# Minibinder variants against a Eubacteriales AAA family ATPase

The binder covered a largely hydrophobic stretch of β-strands, bordered by helices and charged residues, on an AAA family ATPase from Eubacteriales. In the 63-residue starting design, a single strand paired with a target strand on either side, while two helices lay over the neighbouring surface. All structures and binding outcomes here were predicted by computer, and none was measured in an assay.

Target sequence: MFFTRRINDERYFESKEFKHYMDMFSLDPKRKINTLSKGMKMKYALTLALSHNAELLIMDEPTSGLDPLSRSQLLNVLNDYMENGGKGVLFSTHITSDLDKIADMLIMIHNGRIVFQEEKDFLLDNYRIIKGDKKLLTENIRQLFLNITETAFGFTGVTRHAARVQSYLPDTITERPPIEDIMLANLGGCGK

Starting binder sequence: MSKEELRDAIPPALRALFDGDPDVTAEEIEEISDRLTERFAEASENDAPYFIVVRFPPGRRRR

Modelled complex:
């Protein structure tokens, strides 16, 4: 947790909100912060920020190192916060499953460059997984894909040009990709 | 890739994300930009790809 909007000096440790989040995260208020695990420190920091009516939350890898239940709890708490008066959440992560659950906008960074900066809905609307018979793949059609995986049973590829692919290959199956597949497709030159 | 190039690229992107939000000050955007620039420089030194995630309140999402 790097930044929250400044909050007046109220006695937040006595609030119902503080007690609620401490109980939700199973945090012992009598323990010193320096004895907490990394995951427990993150839960405590989020408890403080939410109890102070933080308007903007900025966090670095907030779900890293959390067990699956704690990760789900943290993401649910952030969603509820944003639905109930939160002004904004910004965080970094390399965990792609978090992106599907929380993001409105994504900035992907690799090798010191912004690979894309887009709304999540735009990504999900403009990328498609296409599956079909690999006998249909001509060189011109292969060029429409960011990546292609071929097996004995056919091909699977990711494209931003689904309408063009379907005009050439109308008998293919089209699916919406998870964000992880969009990421890997944009790294295709590195991944080969 | 120098920090200088990253500092030129990141603040305009962040201003676009928070444009029109009266509760986000120029000082906050600058602080966020500085922290992200340092993070971005670290990531460019052989780290796996990573994401900056933004969640807007209901009704503030871009068109």
């Amino acid at each position: 947790m790097f930044f929250t909007r400044r909050i007046n000096d109220e006695r937040y440790f006595e609030s119902k909100e503080f007690k609620h989040y401490m109980d939700m995260f199973s945090l012992d208020p009598k323990r010193k912060i320096n004895t907490l695990s990394k995951g427990m420190k993150m839960k405590y920091a989020l408890t403080l920020a939410l109890s102070h009516n933080a308007e903007l939350l900025i966090m670095d890898e907030p779900t890293s190192g959390l067990d699956p239940l704690s990760r789900s709890q943290l993401l649910n708490v952030l969603n509820d916060y944003m639905e109930n008066g939160g002004k904004g959440v910004l965080f970094s992560t390399h965990i792609t499953s978090d992106l599907d659950k929380i993001a409105d906008m994504l900035i992907m960074i690799h090798n010191g460059r912004i690979v894309f900066q887009e709304e999540k809905d735009f990504l999900l609307d403009n990328y498609r997984i296409i599956k079909g018979d690999k006998k249909l793949l001509t060189e011109n059609i292969r060029q429409l894909f960011l990546n292609i995986t071929e097996t004995a049973f056919g091909f699977t590829g990711v494209t931003r040009h689904a309408a063009r692919v379907q005009s050439y290959l109308p008998d293919t199956i089209t699916e919406r990709p998870p964000i992880e597949d969009i990421m890997l497709a944009n790294l295709g030159g590195c991944g080969k | 890739m120098s920090k200088e190039e990253l500092r030129d690229a990141i603040p305009p992107a962040l201003r676009a994300l928070f444009d029109g939000d009266p509760d986000v000050t120029a000082e906050e955007i600058e602080e966020i930009s500085d922290r992200l620039t340092e993070r971005f420089a670290e990531a460019s030194e052989n780290d796996a790809p990573y994401f900056i995630v933004v969640r807007f309140p209901p009704g503030r999402r871009r068109r």

Every substitution was made in the binder, and each variant was built on and compared with the best design so far.

## 1. p.Leu17Met and p.Ala43Leu

Neither Leu17, in the binder's first helix, nor Ala43, in its second, had a steady target contact. Together the substitutions were predicted to boost binding, and both were carried forward. Met17 lay against target Gly88 and Leu90, while Leu43 grazed target Ser92. The longer nonpolar side chains probably reached surface that had been left uncovered.

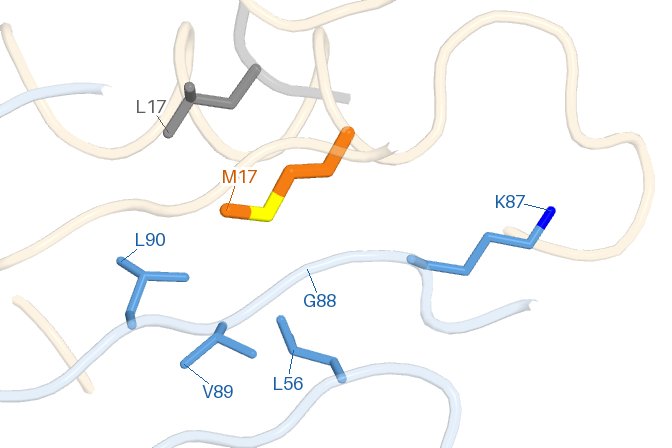
p.Leu17Met near target Gly88 and Leu90, with the old binder laid onto the new pose (old side chain gray, new one orange, target residues blue). In every panel, a dashed line is a polar contact in that particular model; the description keeps to bonds found in a majority of the models.

## 2. p.Leu6Ile, p.Asp23Tyr and p.Val24Glu

Leu6 in the first helix rested on target Ile109. In the loop between the helices, Asp23 made a backbone hydrogen bond to target Arg5, and Val24 leaned on the same arginine. Predicted affinity decreased, and the variant was dropped. Ile6 kept its contact, but Tyr23 had no steady partner and Glu24 hardly reached the arginine, suggesting that the loop had loosened.

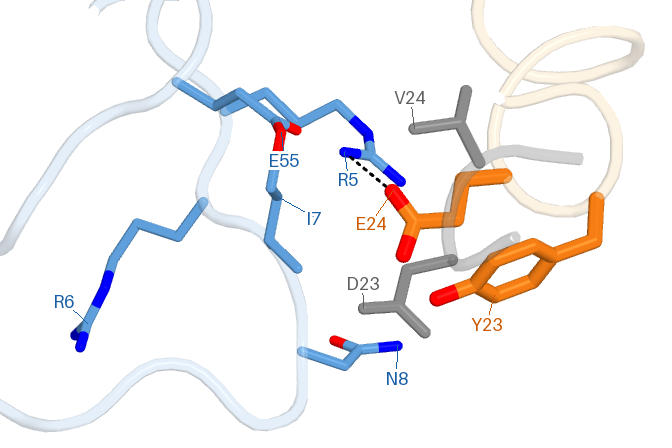
p.Val24Glu and p.Asp23Tyr near target Arg5, Ile7 and Asn8.

## 3. p.Pro49Leu and p.Arg62Asn

Pro49, just before the binder's strand, sat against target His110, Met183 and Leu187, while Arg62 in the tail brushed target Glu119. The pair was predicted to weaken binding and was not kept. Leu49 exchanged target Leu187 for Met108, and Asn62 had no stable contact. Proline's rigid ring may have helped shape the entry to the strand, though its effect was not isolated.

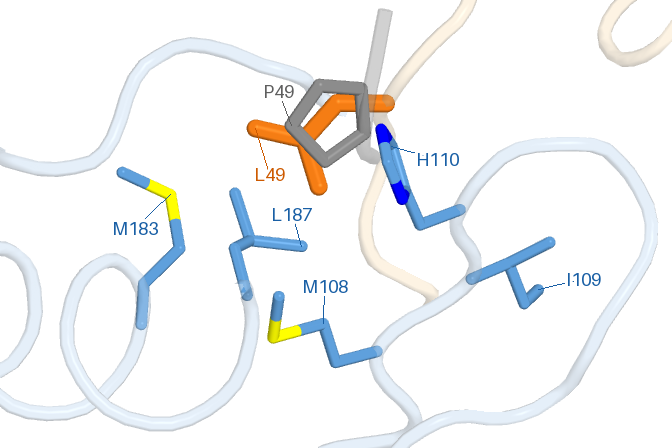
p.Pro49Leu beside target Met108, His110, Met183 and Leu187.

## 4. p.Met1Glu and p.Phe18Glu

The binder's Met1 only grazed target Gly112, whereas Phe18 in the first helix lay on target Leu56 and Lys87. The result was a large predicted loss, and both substitutions were discarded. The variant could not be placed reliably on the target, so its contacts were unknown. Putting a carboxylate where an aromatic ring had covered a leucine was a plausible cause.

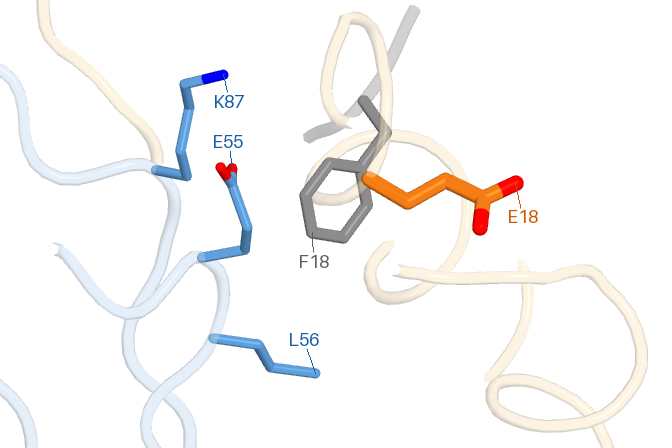
p.Phe18Glu with target Glu55, Leu56 and Lys87.

## 5. p.Ala13Val

Ala13 in the first helix made slight contact with target Met105. This single substitution was predicted to strengthen binding and was retained. Val13 lightly touched target Met105 and Gln117, and elsewhere binder Ile32 and Val53 gained contacts with target Phe3 and Leu99, respectively. The branched side chain may have seated the helix more snugly.

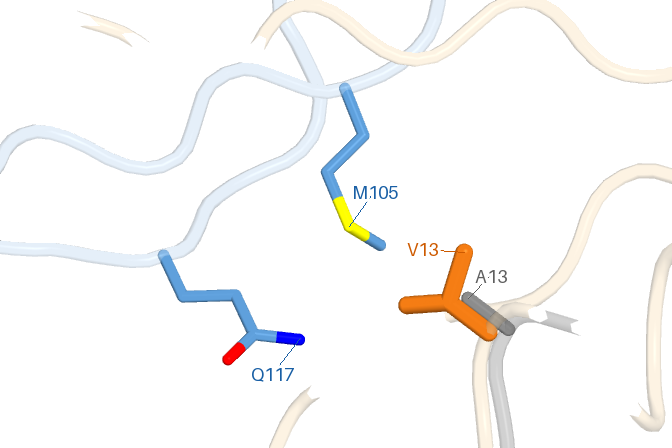
p.Ala13Val beside target Met105 and Gln117.

## 6. p.Ala16Arg and p.Phe51Met

Ala16 in the first helix had no regular partner. Phe51, in the binder's strand, paired with the backbone of target Thr93 and filled a pocket formed by target Thr96, Leu99, Leu106, Met108, Phe116, Ile179 and Met183. Predicted affinity increased, making this the best design so far.

Arg16 formed a salt bridge with target Glu119. Met51 kept the backbone pairing but contacted only Met108, Phe116 and Met183 in the pocket. The new charge pair may have outweighed the lost packing, or flexible methionine may have fitted more comfortably.

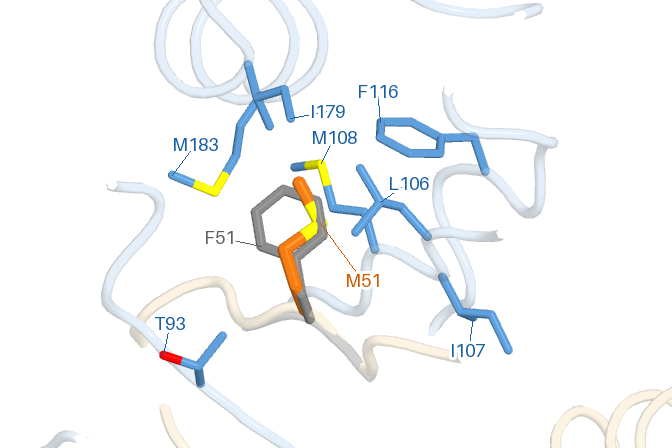
p.Phe51Met among target Thr93, Met108, Phe116 and Met183.

## 7. p.Met1Leu and p.Arg61Tyr

Binder Met1 skimmed target Gly112 and Arg113, and Arg61 in the tail formed a salt bridge with target Asp104. The substitutions were predicted to be harmful and were left behind. Leu1 still brushed Gly112, but Tyr61 found no lasting partner. Removing the positive charge beside the aspartate was the likelier cost.

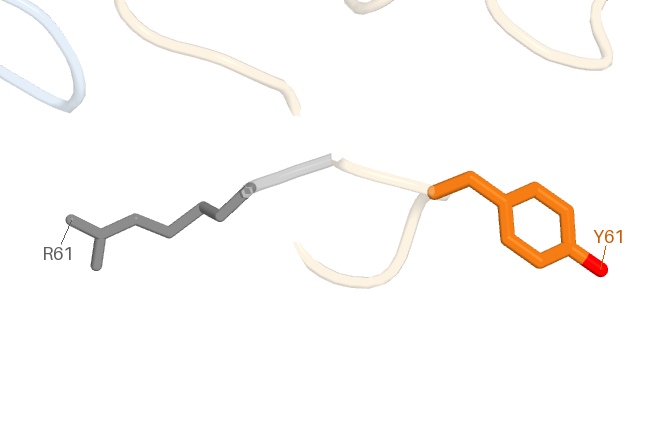
p.Arg61Tyr, with the old binder laid onto the new pose and no target residue close enough to be drawn.

## 8. p.Ala9Asn and p.Met17Ala

In the first helix, Ala9 lightly touched target Ile114 and Gln117, while Met17 covered target Lys87, Gly88 and Leu90. The variant was predicted to diminish binding sharply and was rejected. No trustworthy pose emerged. Alanine would probably have left methionine's patch bare, and asparagine, a poor helix former, may have added to the loss.

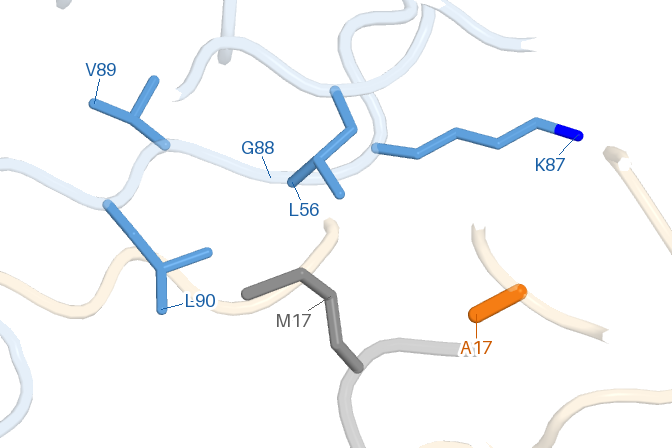
p.Met17Ala near target Lys87, Gly88 and Leu90, with the variant laid onto the earlier design's pose.

## 9. p.Tyr50Arg

Tyr50 began the binder's strand, lying against target Ser92, His94 and Ile109 and pairing with the Ile109 backbone. The substitution was predicted to be harmless but brought no clear gain, so it was not adopted. Arg50 kept the backbone bond and the His94 contact, and added a salt bridge to target Glu61. That charge pair apparently balanced the packing lost with the ring.

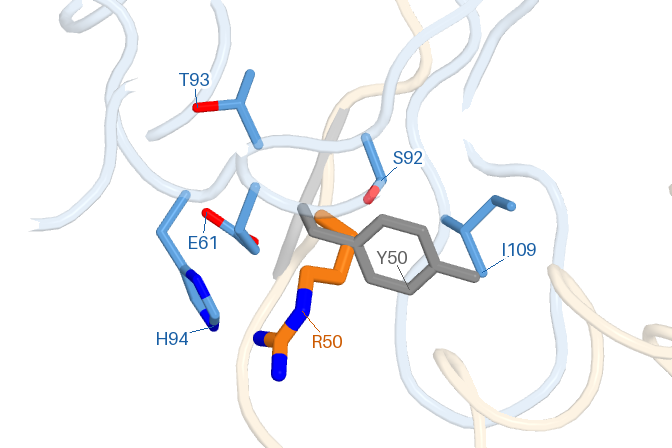
p.Tyr50Arg with target Glu61, Ser92, His94 and Ile109.

## 10. p.Asp21Trp and p.Glu28Trp

Asp21 in the loop between the helices formed a salt bridge with target Lys87, as did Glu28 in the second helix with target Arg5. Predicted affinity decreased steeply, and neither substitution was kept. The binder's position was too uncertain to assign contacts. Tryptophan could make neither salt bridge, and its bulk may also have crowded the interface.

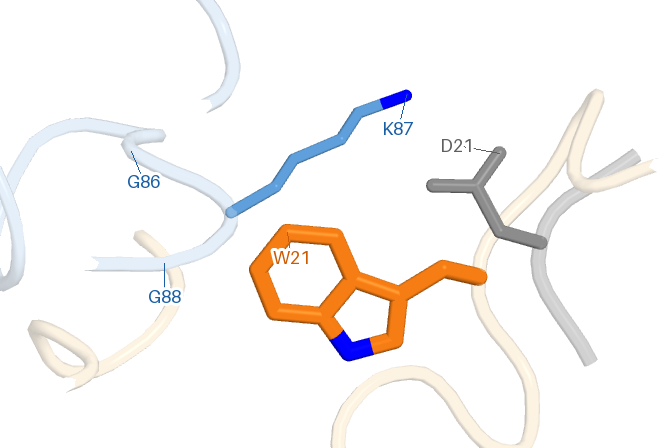
p.Asp21Trp near target Gly86, Lys87 and Gly88, with the variant laid onto the earlier design's pose.

## 11. p.Met1Gly, p.Tyr50Arg and p.Ile52Leu

Binder Met1 grazed target Gly112 and Arg113, and Tyr50 lay on target Ser92, His94 and Ile109. Ile52, in the strand, touched target Ile107 and Ile109. Predicted binding was essentially unchanged, and the best design so far stood. Gly1 brushed Gly112, Arg50 again paired with target Glu61, and Leu52 kept its backbone bond to Ile107 while also reaching Ser92. Either aliphatic isomer seemed to suit position 52.

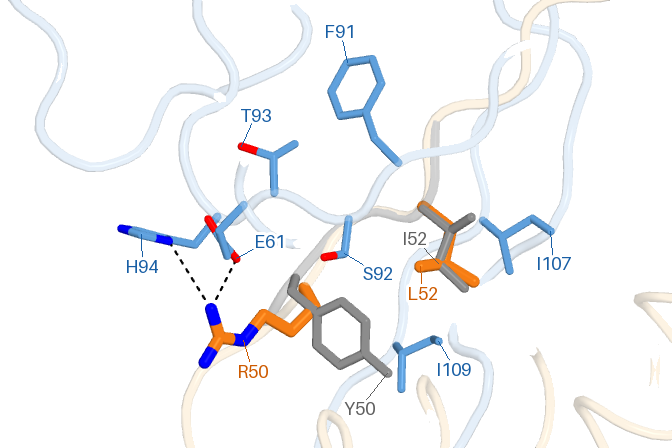
p.Tyr50Arg and p.Ile52Leu near target Glu61, Ser92, His94, Ile107 and Ile109.

## 12. p.Val13Pro, p.Asp21Ser and p.Glu28Gln

Val13 lightly touched target Met105 and Gln117, while Asp21 and Glu28 formed salt bridges with target Lys87 and Arg5, respectively. The combination gave a predicted loss and was set aside. Pro13 settled against Met105, but Ser21 and Gln28 had no steady contacts. As with the tryptophans, removing both acids probably hurt, although proline might also have disturbed the helix.

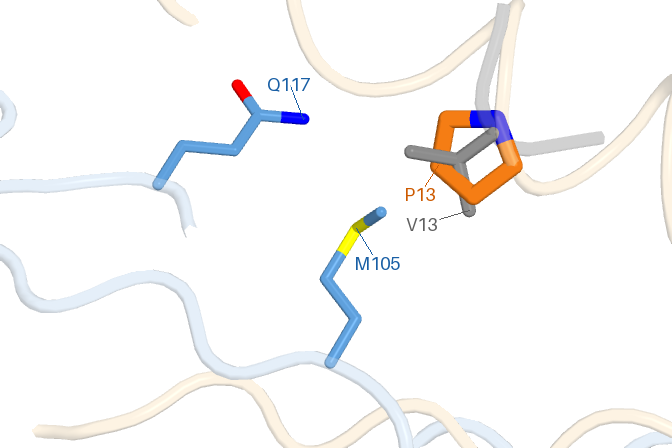
p.Val13Pro beside target Met105 and Gln117.

## 13. p.Leu6Phe and p.Arg39Leu

Leu6 rested on target Ile109. Arg39 in the second helix touched the target's Met1 and formed a salt bridge with target Asp60. Predicted affinity stayed about level, and the variant was not taken forward. Phe6 only skimmed target Ile109 and Ile114, and Leu39 grazed target Ile58. The salt bridge therefore appeared dispensable in this setting.

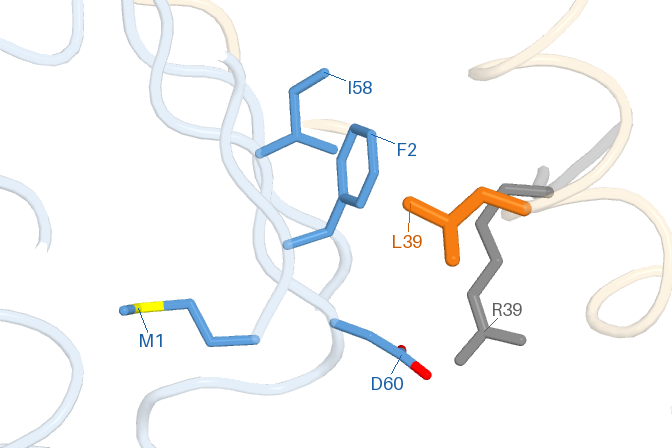
p.Arg39Leu near target Met1, Phe2, Ile58 and Asp60.

## 14. p.Arg39Lys and p.Ala48Ile

Arg39 paired with target Asp60, and Ala48, in the loop before the strand, brushed target His94, Ile109 and His110. The pair was predicted to be neutral, leaving the best design so far in place. Lys39 preserved the salt bridge and Ile48 made the same light contacts as alanine, so the interface had probably changed little.

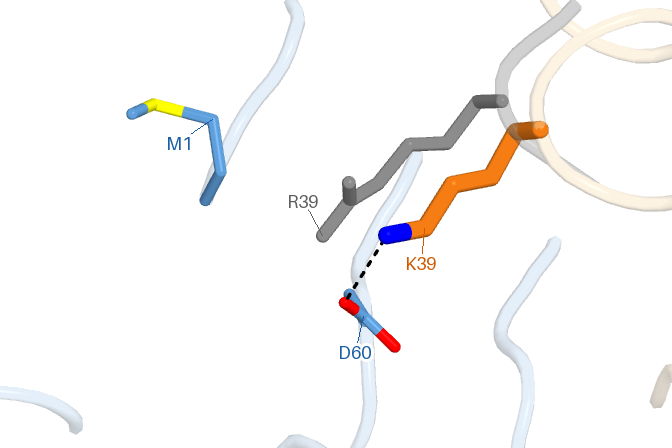
p.Arg39Lys with target Met1 and Asp60.

## 15. p.Ala9Leu and p.Val24Ile

Ala9 just reached target Ile114 and Gln117, and Val24 leaned on target Arg5. Enlarging both was predicted to weaken binding, and the variant was dropped. Leu9 pressed against target Ile107, Ile114 and Gln117, but Ile24 lost the arginine and binder Ile32 lost target Phe3. Added bulk may have shifted the helices, gaining contact in one place at the expense of another.

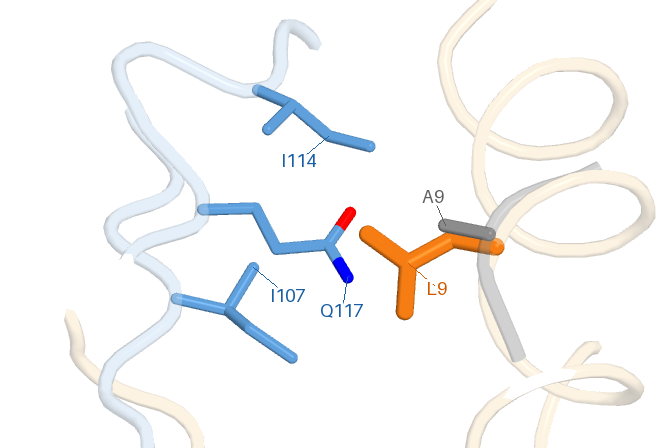
p.Ala9Leu against target Ile107, Ile114 and Gln117.

## 16. p.Arg35Glu, p.Ser44Thr and p.Tyr50Arg

In the second helix, Arg35 lay on target Phe3 and Ser44 grazed target Ile109 and Gly112. Tyr50 covered target Ser92, His94 and Ile109. The three substitutions gave a predicted gain, and all were carried forward.

Glu35 formed a salt bridge with target Arg5, as did binder Glu31. Thr44 sat against Ile109 and Gly112 and made a backbone hydrogen bond to the glycine, while Arg50 paired with target Asp60 and Glu61. Since p.Tyr50Arg alone had been neutral, the gain probably depended on one or both helix substitutions, perhaps acting together with it.

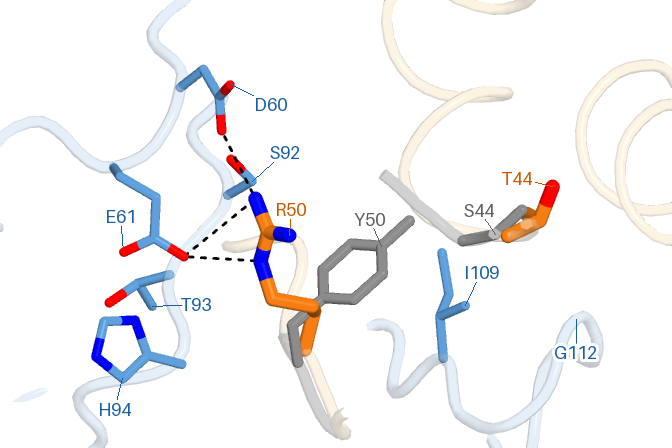
p.Tyr50Arg and p.Ser44Thr near target Asp60, Glu61, His94, Ile109 and Gly112.

## 17. p.Ser2Pro, p.Phe18Leu and p.Ala48Glu

Ser2, at the start of the first helix, hydrogen-bonded to the backbone of target Gly112. Phe18 covered target Leu56, and Ala48 brushed target Ile109 and His110. The variant was predicted to diminish binding greatly and was discarded. Pro2 touched Gly112 without the hydrogen bond, Leu18 scarcely reached Leu56, and Glu48 lay on target His94. The missing bond and the missing ring could each have contributed.

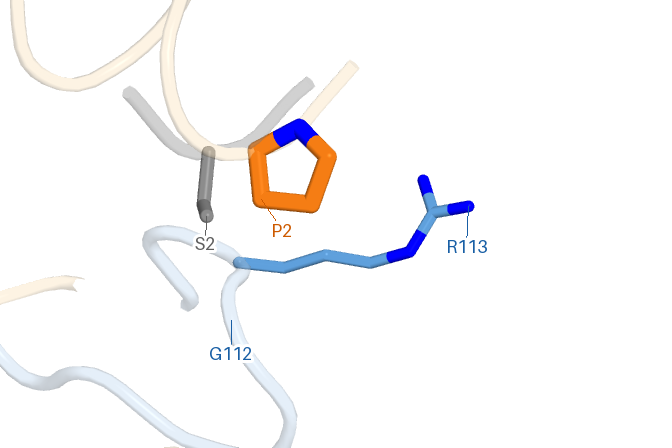
p.Ser2Pro beside target Gly112 and Arg113.

## The best design

Variant 16 was the best overall, with a confidently modelled interface and much stronger predicted binding than the starting design. It carried p.Ala13Val, p.Ala16Arg, p.Leu17Met, p.Arg35Glu, p.Ala43Leu, p.Ser44Thr, p.Tyr50Arg and p.Phe51Met.

Final binder sequence: MSKEELRDAIPPVLRRMFDGDPDVTAEEIEEISDELTERFAELTENDAPRMIVVRFPPGRRRR

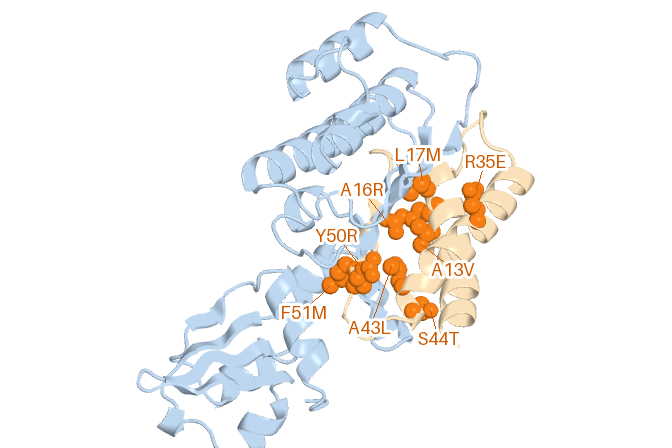
The whole final complex, with the target pale blue, the binder pale orange and side chains that differ from the start as orange spheres.

## What the target wanted from a binder

The predictions favored a binder strand, residues 50–55, paired with the target backbone on both sides. Its nonpolar middle used Met51 against target Met108, Phe116 and Met183, followed by Ile or Leu at 52 and valines at 53 and 54. Around it, the favored design placed Val13 on target Met105, Met17 on target Gly88 and Leu90, Phe18 on target Leu56, and Leu43 and Thr44 on target Ile109. Binder Ser2 and Thr44 hydrogen-bonded to target Gly112.

At the rim, the predictions favored complementary charge. Binder acids faced target Lys87 (Asp21, Asp23) and Arg5 (Glu31, Glu35). Binder arginines faced target Glu119 (Arg16), Asp60 and Glu61 (Arg50), and Glu83 and Asp104 (Arg55, Arg61). Binder position 39 tolerated Lys or Leu, and position 50 took Tyr or Arg.

The predictions argued against shortening Met17, enlarging Ala9, replacing Ser2, Phe18, Val24, Pro49 or Arg61, and removing the acids at 21 and 28 together. Each of those substitutions came with others, so its individual cost remained uncertain.